# Shaping a nanobody against an anti-anti-sigma factor

The target is an anti-anti-sigma factor from Bacillales, a kind of protein that helps regulate bacterial transcription. The binder, a nanobody, addresses a site formed by two helical stretches and an adjoining loop. All structures and outcomes here are computed predictions about the interface, not measurements.

Target sequence: MSTEHKGDIWVIRIQGELTRNEEQPFFQVYPWLNQTEDTKYILFDMTGLQYINSAGISLLIRFVREAQQRQHSSFAFGVSPHYQKIFRIVGLTAYMELFPDEYSAMETLNARSSFEQ

Starting nanobody: QVQLVESGGGLVQAGGSLRLSCVVSGSDFSDNIYGWYRQAPGKQRELVAAITFLGSTKYVDSVKGRFTISKDNAKKTVYLQMNSLKPEDTADYFCNLLGGLGPPEDVWGQGTQVTVSS

Numbering runs sequentially along each chain, without an antibody scheme. Each mutant is built on and compared with the reference, the best design so far.

## The contacts around target Ser54 and His82

The first mutant is D31Q/P104S. Binder Asp31, in CDR1, lies against target Asn53 and hydrogen-bonds to Ser54, while Pro104, in CDR3, rests on target His82. If these replacements were made, binding would probably be compromised. No reliable pose emerges, so neither can be singled out.

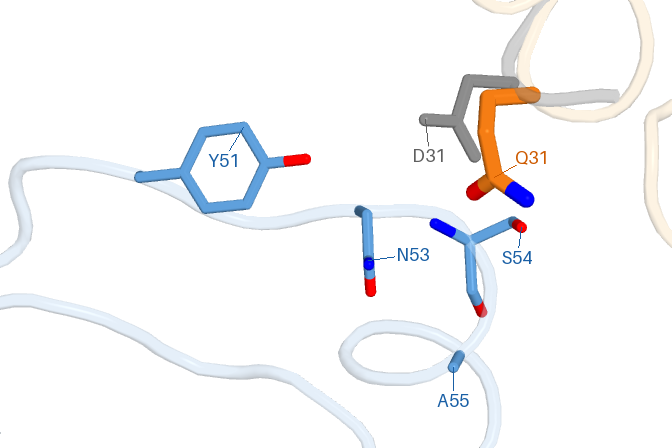
D31Q is laid onto the earlier pose near target Asn53 and Ser54, with the old side chain gray, the new one orange and target residues blue. Throughout, dashed lines are the polar contacts of just the one model drawn; the text goes by what most predictions agree on, which may be fewer bonds.

Consider L54Q/G100Y. Binder Leu54, in CDR2, touches target Val90, and the backbone of Gly100, in CDR3, hydrogen-bonds to target His82. Predicted affinity is lowered relative to the reference. The mutant's placement is too uncertain for contacts to explain why.

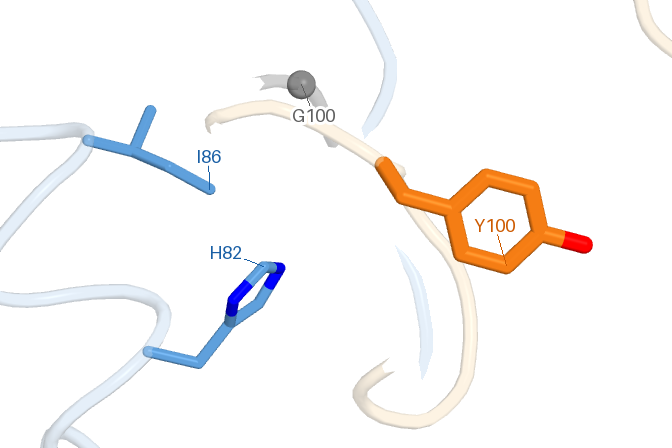
G100Y is shown beside target His82 and Ile86.

D31T/L54F alters the binder's contacts with target Asn53 and Ser54 in one loop and Val90 in another. This mutant's affinity is estimated to be lower than the reference's. Its pose is unresolved, although threonine may be unable to reproduce aspartate's hydrogen bonds.

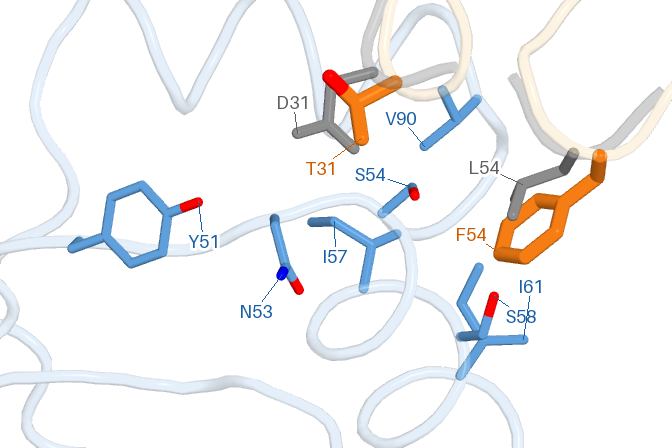
D31T/L54F is laid onto the earlier pose near target Asn53, Ser54 and Val90.

S30A/D31S replaces binder Ser30, which grazes target Ser54, and Asp31, which hydrogen-bonds to it. There is reason to expect weaker binding. Again no dependable pose appears. Glutamine, threonine and serine have all fared worse at position 31, suggesting that aspartate suits the starting pose, though each came with a second replacement.

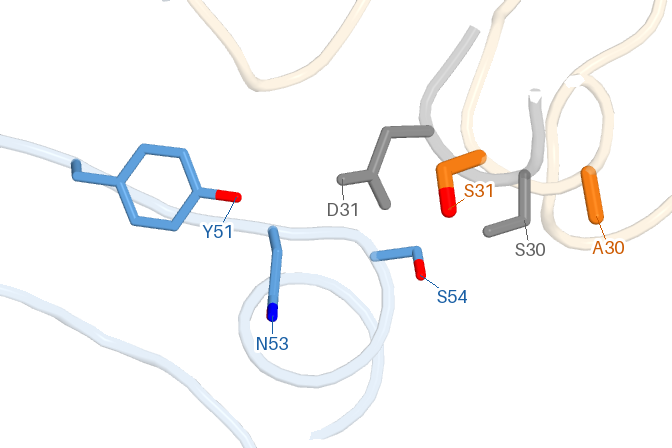
S30A/D31S is shown with target Tyr51, Asn53 and Ser54.

## CDR3 and its neighbors

G100L/G102R gives side chains to two binder glycines whose backbones hydrogen-bond to target His82. With these replacements, binding is predicted to be greatly improved. The pose shifts: Leu100 settles against target Asn53, Ser54, Ile57 and Ile86, while Arg102 meets target Tyr51 and forms a salt bridge with Glu17. Binder Gly99 now makes a backbone bond to His82, though Asp31 loses its bond to the Ser54 backbone. Burying leucine plausibly contributes, but the two effects are not separated. This mutant becomes the reference.

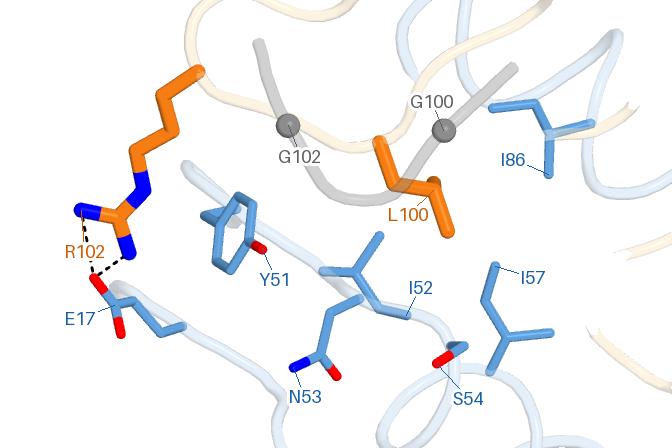
G100L/G102R is shown near target Glu17, Tyr51 and Ile57, with the old binder laid onto the new pose.

Consider E105L/D106E. The backbone of binder Glu105 bonds to target His82, and Asp106 forms a salt bridge with target Lys85. Computed affinity is about unchanged, so the reference stays. Leu105 only brushes His82, while Glu106 keeps the bridge and binder Tyr37, in the framework, gains a hydrogen bond to Lys85. Gains and losses may cancel.

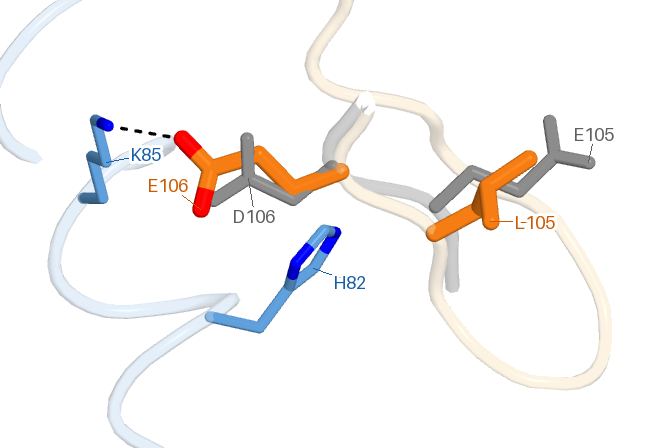
E105L/D106E is shown with target His82 and Lys85.

T52R/R102E replaces binder Thr52, which sits against target Val90, and Arg102, the partner of target Glu17 and Tyr51. Affinity is estimated to be far below the reference's. No credible pose is found. A long, charged arginine may fit poorly beside valine, and glutamate may repel Glu17.

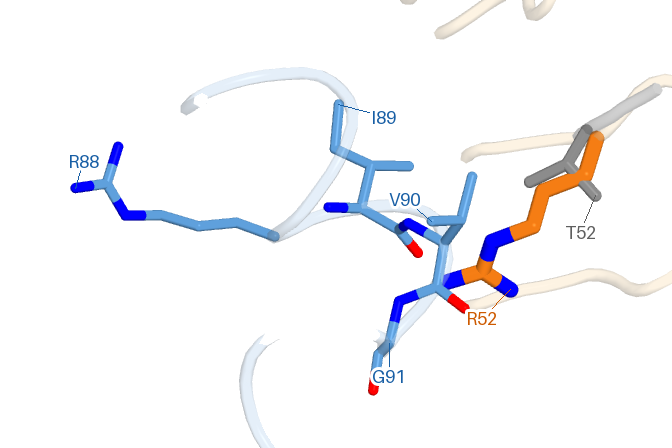
T52R is laid onto the earlier pose near target Ile89 and Val90.

G99N/D106E changes binder Gly99, whose backbone bonds to target His82, and Asp106, paired with target Lys85. There is reason to expect stronger binding. Asn99 lightly touches target His82 and Ile86, and Glu106 retains the salt bridge. Binder Tyr37 again bonds to Lys85, while Leu100 gains a backbone bond to target Tyr51 and leaves Ile86. The longer glutamate may suit Lys85, but it brought no net gain alongside E105L, so its partner matters. Both replacements are carried forward.

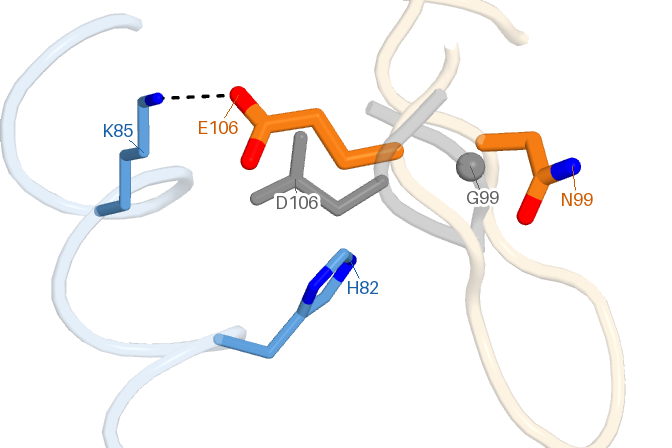
G99N/D106E is shown with target His82 and Lys85.

## The hydrophobic surface and its rim

I33F/L100V enlarges binder Ile33, which contacts target Ile86 and Ile89, and shortens Leu100, which covers target Asn53, Ser54 and Ile57. If both were made, binding would be expected to suffer severely. The pose is uncertain, but phenylalanine may crowd one helix while valine falls short of the other.

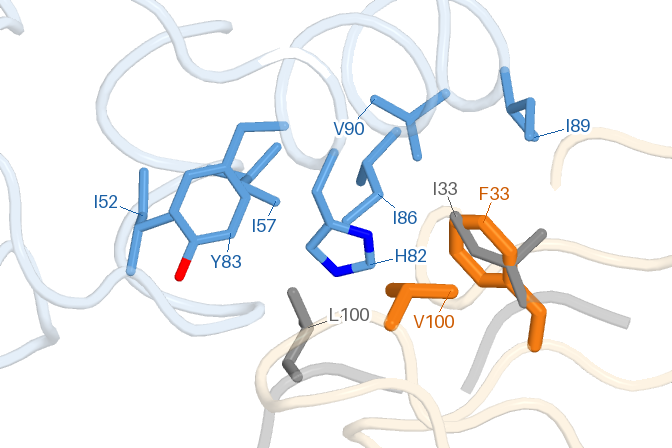
I33F/L100V is shown with target Ile57, Ile86 and Ile89.

Now take A50F/P104M. Binder Ala50 just reaches target Ile89, and Pro104 lies against target His82 and Tyr83. Modelled affinity is sharply lowered. Phe50 contacts Ile89 more fully, but Met104 scarcely meets His82, and hydrogen bonds to target Tyr51, Lys85 and Arg88 disappear. Added bulk, or the loss of proline's rigidity, may unsettle the surrounding interface.

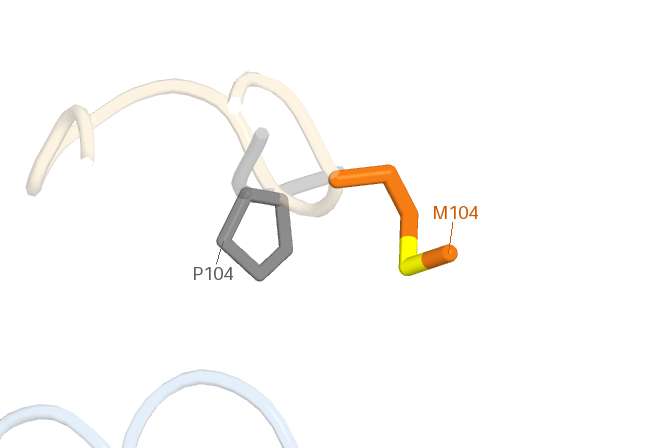
P104M is shown with the old binder laid onto the new pose and no target residue close enough to draw.

K58V/L100W replaces binder Lys58, which hydrogen-bonds to the backbone of target Arg88, and Leu100, on target Asn53, Ser54 and Ile57. Affinity is estimated to be close to that of the reference, which is retained. Trp100 keeps leucine's contacts and Val58 grazes target Ile89, but binder Ile33 loses its hold on Ile86 and Ile89. The site appears to accommodate a large ring, perhaps at a cost nearby.

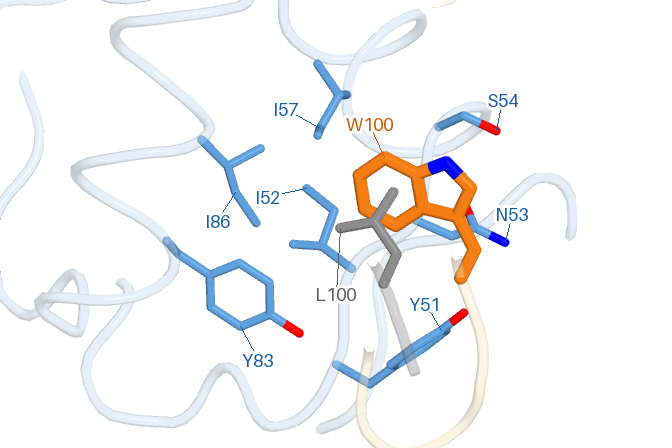
L100W is shown among target Tyr51, Asn53, Ser54 and Ile57.

K58V/R102G removes the binder lysine that bonds to target Arg88 and the arginine that engages target Glu17 and Tyr51. There is reason to expect tighter binding. Val58 and Gly102 make only glancing contacts, with target Ile89 and Tyr83 respectively. However, binder Phe53 regains contact with target Ile86, Asn99 gains a hydrogen bond to target His82, and the Leu100 backbone switches its bond from target Tyr51 to Tyr83. The loops may settle better without these long side chains, and the Glu17 salt bridge appears dispensable. This mutant is the new reference.

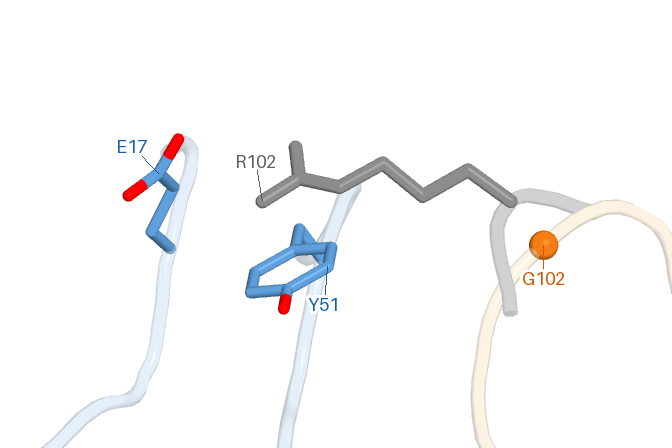
R102G is shown with target Glu17 and Tyr51.

## Between the helices and along the Tyr51 loop

F53G/L101M changes binder Phe53, which spans target Ser54, Ile57, Ile86 and Val90, and Leu101, which rests on target Tyr51 and Asn53. If these were made, predicted binding would be badly compromised. The pose shifts, with Gly53 making a backbone bond to Ser54 and Met101 hardly reaching Tyr51. Binder Ile33 abandons target Ile86 and Ile89 for surface the ring had covered, suggesting that the ring helps fix the nanobody's position.

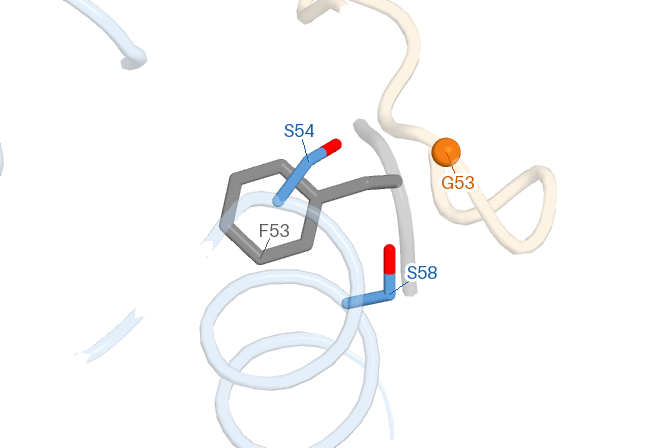
F53G is shown near target Ser54 and Ser58, with the old binder laid onto the new pose.

Consider I33V/G102L. Binder Ile33 contacts target Ile86 and Ile89, while Gly102 skims target Tyr83. Predicted affinity falls below the reference's. Val33 keeps only Ile89. Leu102 takes over target Tyr51 from binder Leu101, and the recently gained bonds to His82 and Tyr83 vanish. Either reduced packing or a rearranged CDR3 could be responsible.

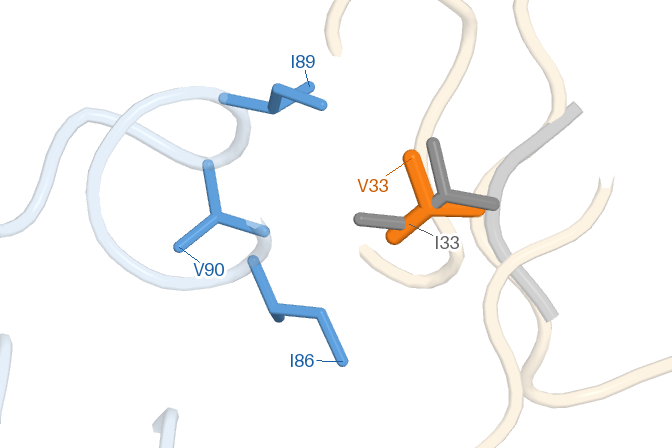
I33V is shown with target Ile86, Ile89 and Val90.

L100E/P104F replaces binder Leu100, nestled against target Asn53, Ser54, Ile57 and Tyr83, and Pro104, on target His82. This mutant's affinity is estimated to be much lower than the reference's. It has no trustworthy pose. Burying a charge beside Ile57 is probably costly, and losing proline may loosen the loop.

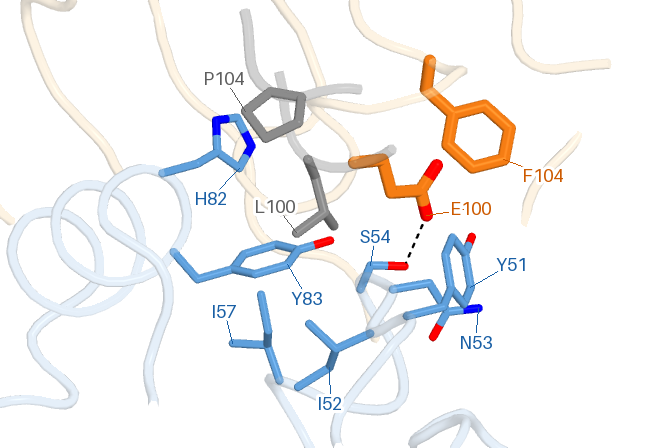
L100E/P104F is shown with target Ile57, His82 and Tyr83.

F53M/P104H exchanges the binder ring that spans both target helices and the proline on target His82. There is reason to expect weaker binding. Met53 keeps target Ser54 and Val90 but misses Ile57 and Ile86. His104 finds no lasting contact, and binder Asn99 loses a bond to His82. A flexible chain seems to fill this space less well than a ring, though the proline's loss may also count.

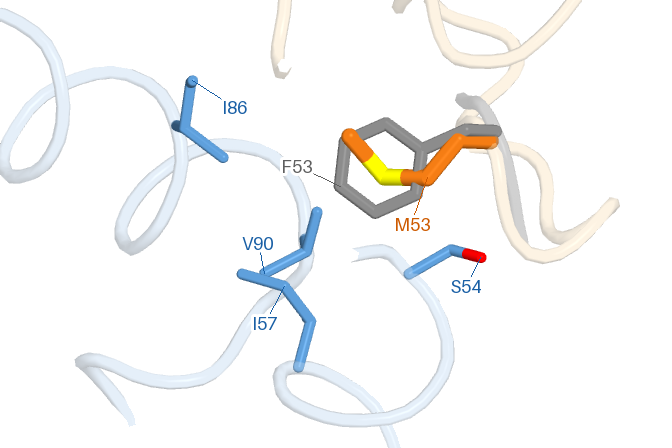
F53M is shown with target Ser54, Ile57, Ile86 and Val90.

L101T/G102I changes binder Leu101, on target Tyr51 and Asn53, and Gly102, just touching target Tyr83. With both replacements, binding would be expected to weaken. Thr101 merely brushes Tyr83, Ile102 takes up Tyr51, and binder Asn99 and Leu100 again lose bonds to His82 and Tyr83. The resemblance to the Leu102 mutant suggests that bulk here draws the loop out of position.

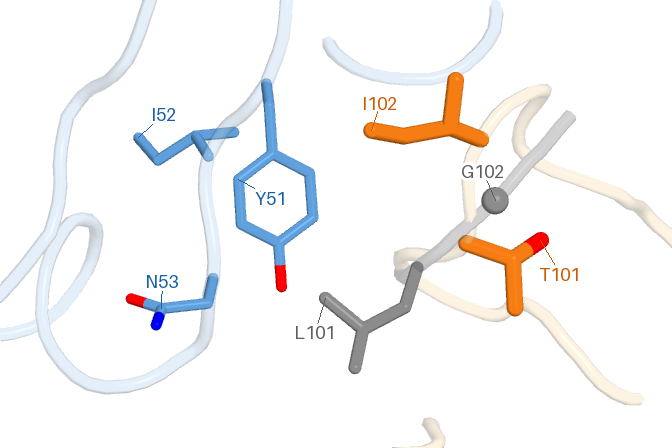
L101T/G102I is shown with target Tyr51, Ile52 and Asn53.

## The whole interface

The best design carries K58V/G99N/G100L/D106E, with position 102 back at glycine. It is predicted to bind far better than the starting nanobody, through a confidently modelled interface.

Final nanobody: QVQLVESGGGLVQAGGSLRLSCVVSGSDFSDNIYGWYRQAPGKQRELVAAITFLGSTVYVDSVKGRFTISKDNAKKTVYLQMNSLKPEDTADYFCNLLNLLGPPEEVWGQGTQVTVSS

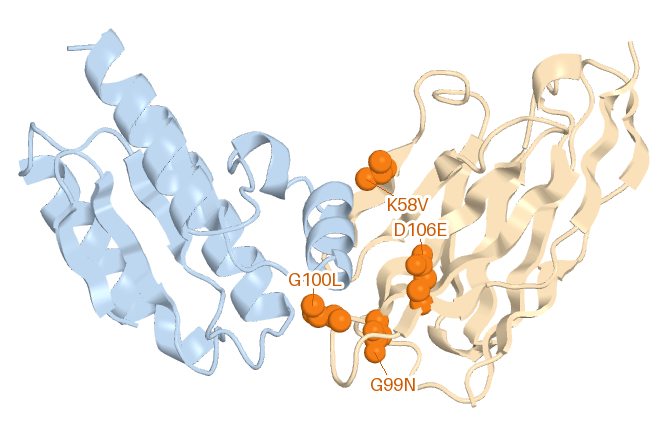
The final complex shows the target in pale blue and the binder in pale orange, with side chains that differ from the start as orange spheres.

The predictions favor hydrophobic coverage of both target helices: an aromatic binder Phe53 spanning them, Ile33 on target Ile86 and Ile89, a compact Thr52 on target Val90, and Leu100 against target Ile57 and Tyr83, where tryptophan also seems tolerated. Binder Leu98 and Leu101 extend this surface to target Ile86 and Tyr51 respectively. Around it, binder Asn99 and Pro104 hold target His82, while Glu106 and Tyr37 give target Lys85 an acidic partner and a hydrogen bond.

Because replacements came in pairs, individual preferences remain inferences. The predictions favor keeping glycine at binder position 102 and proline at 104, and avoiding charge at 52 or 100, bulk at 50, and smaller side chains at 33, 53, 100 or 101.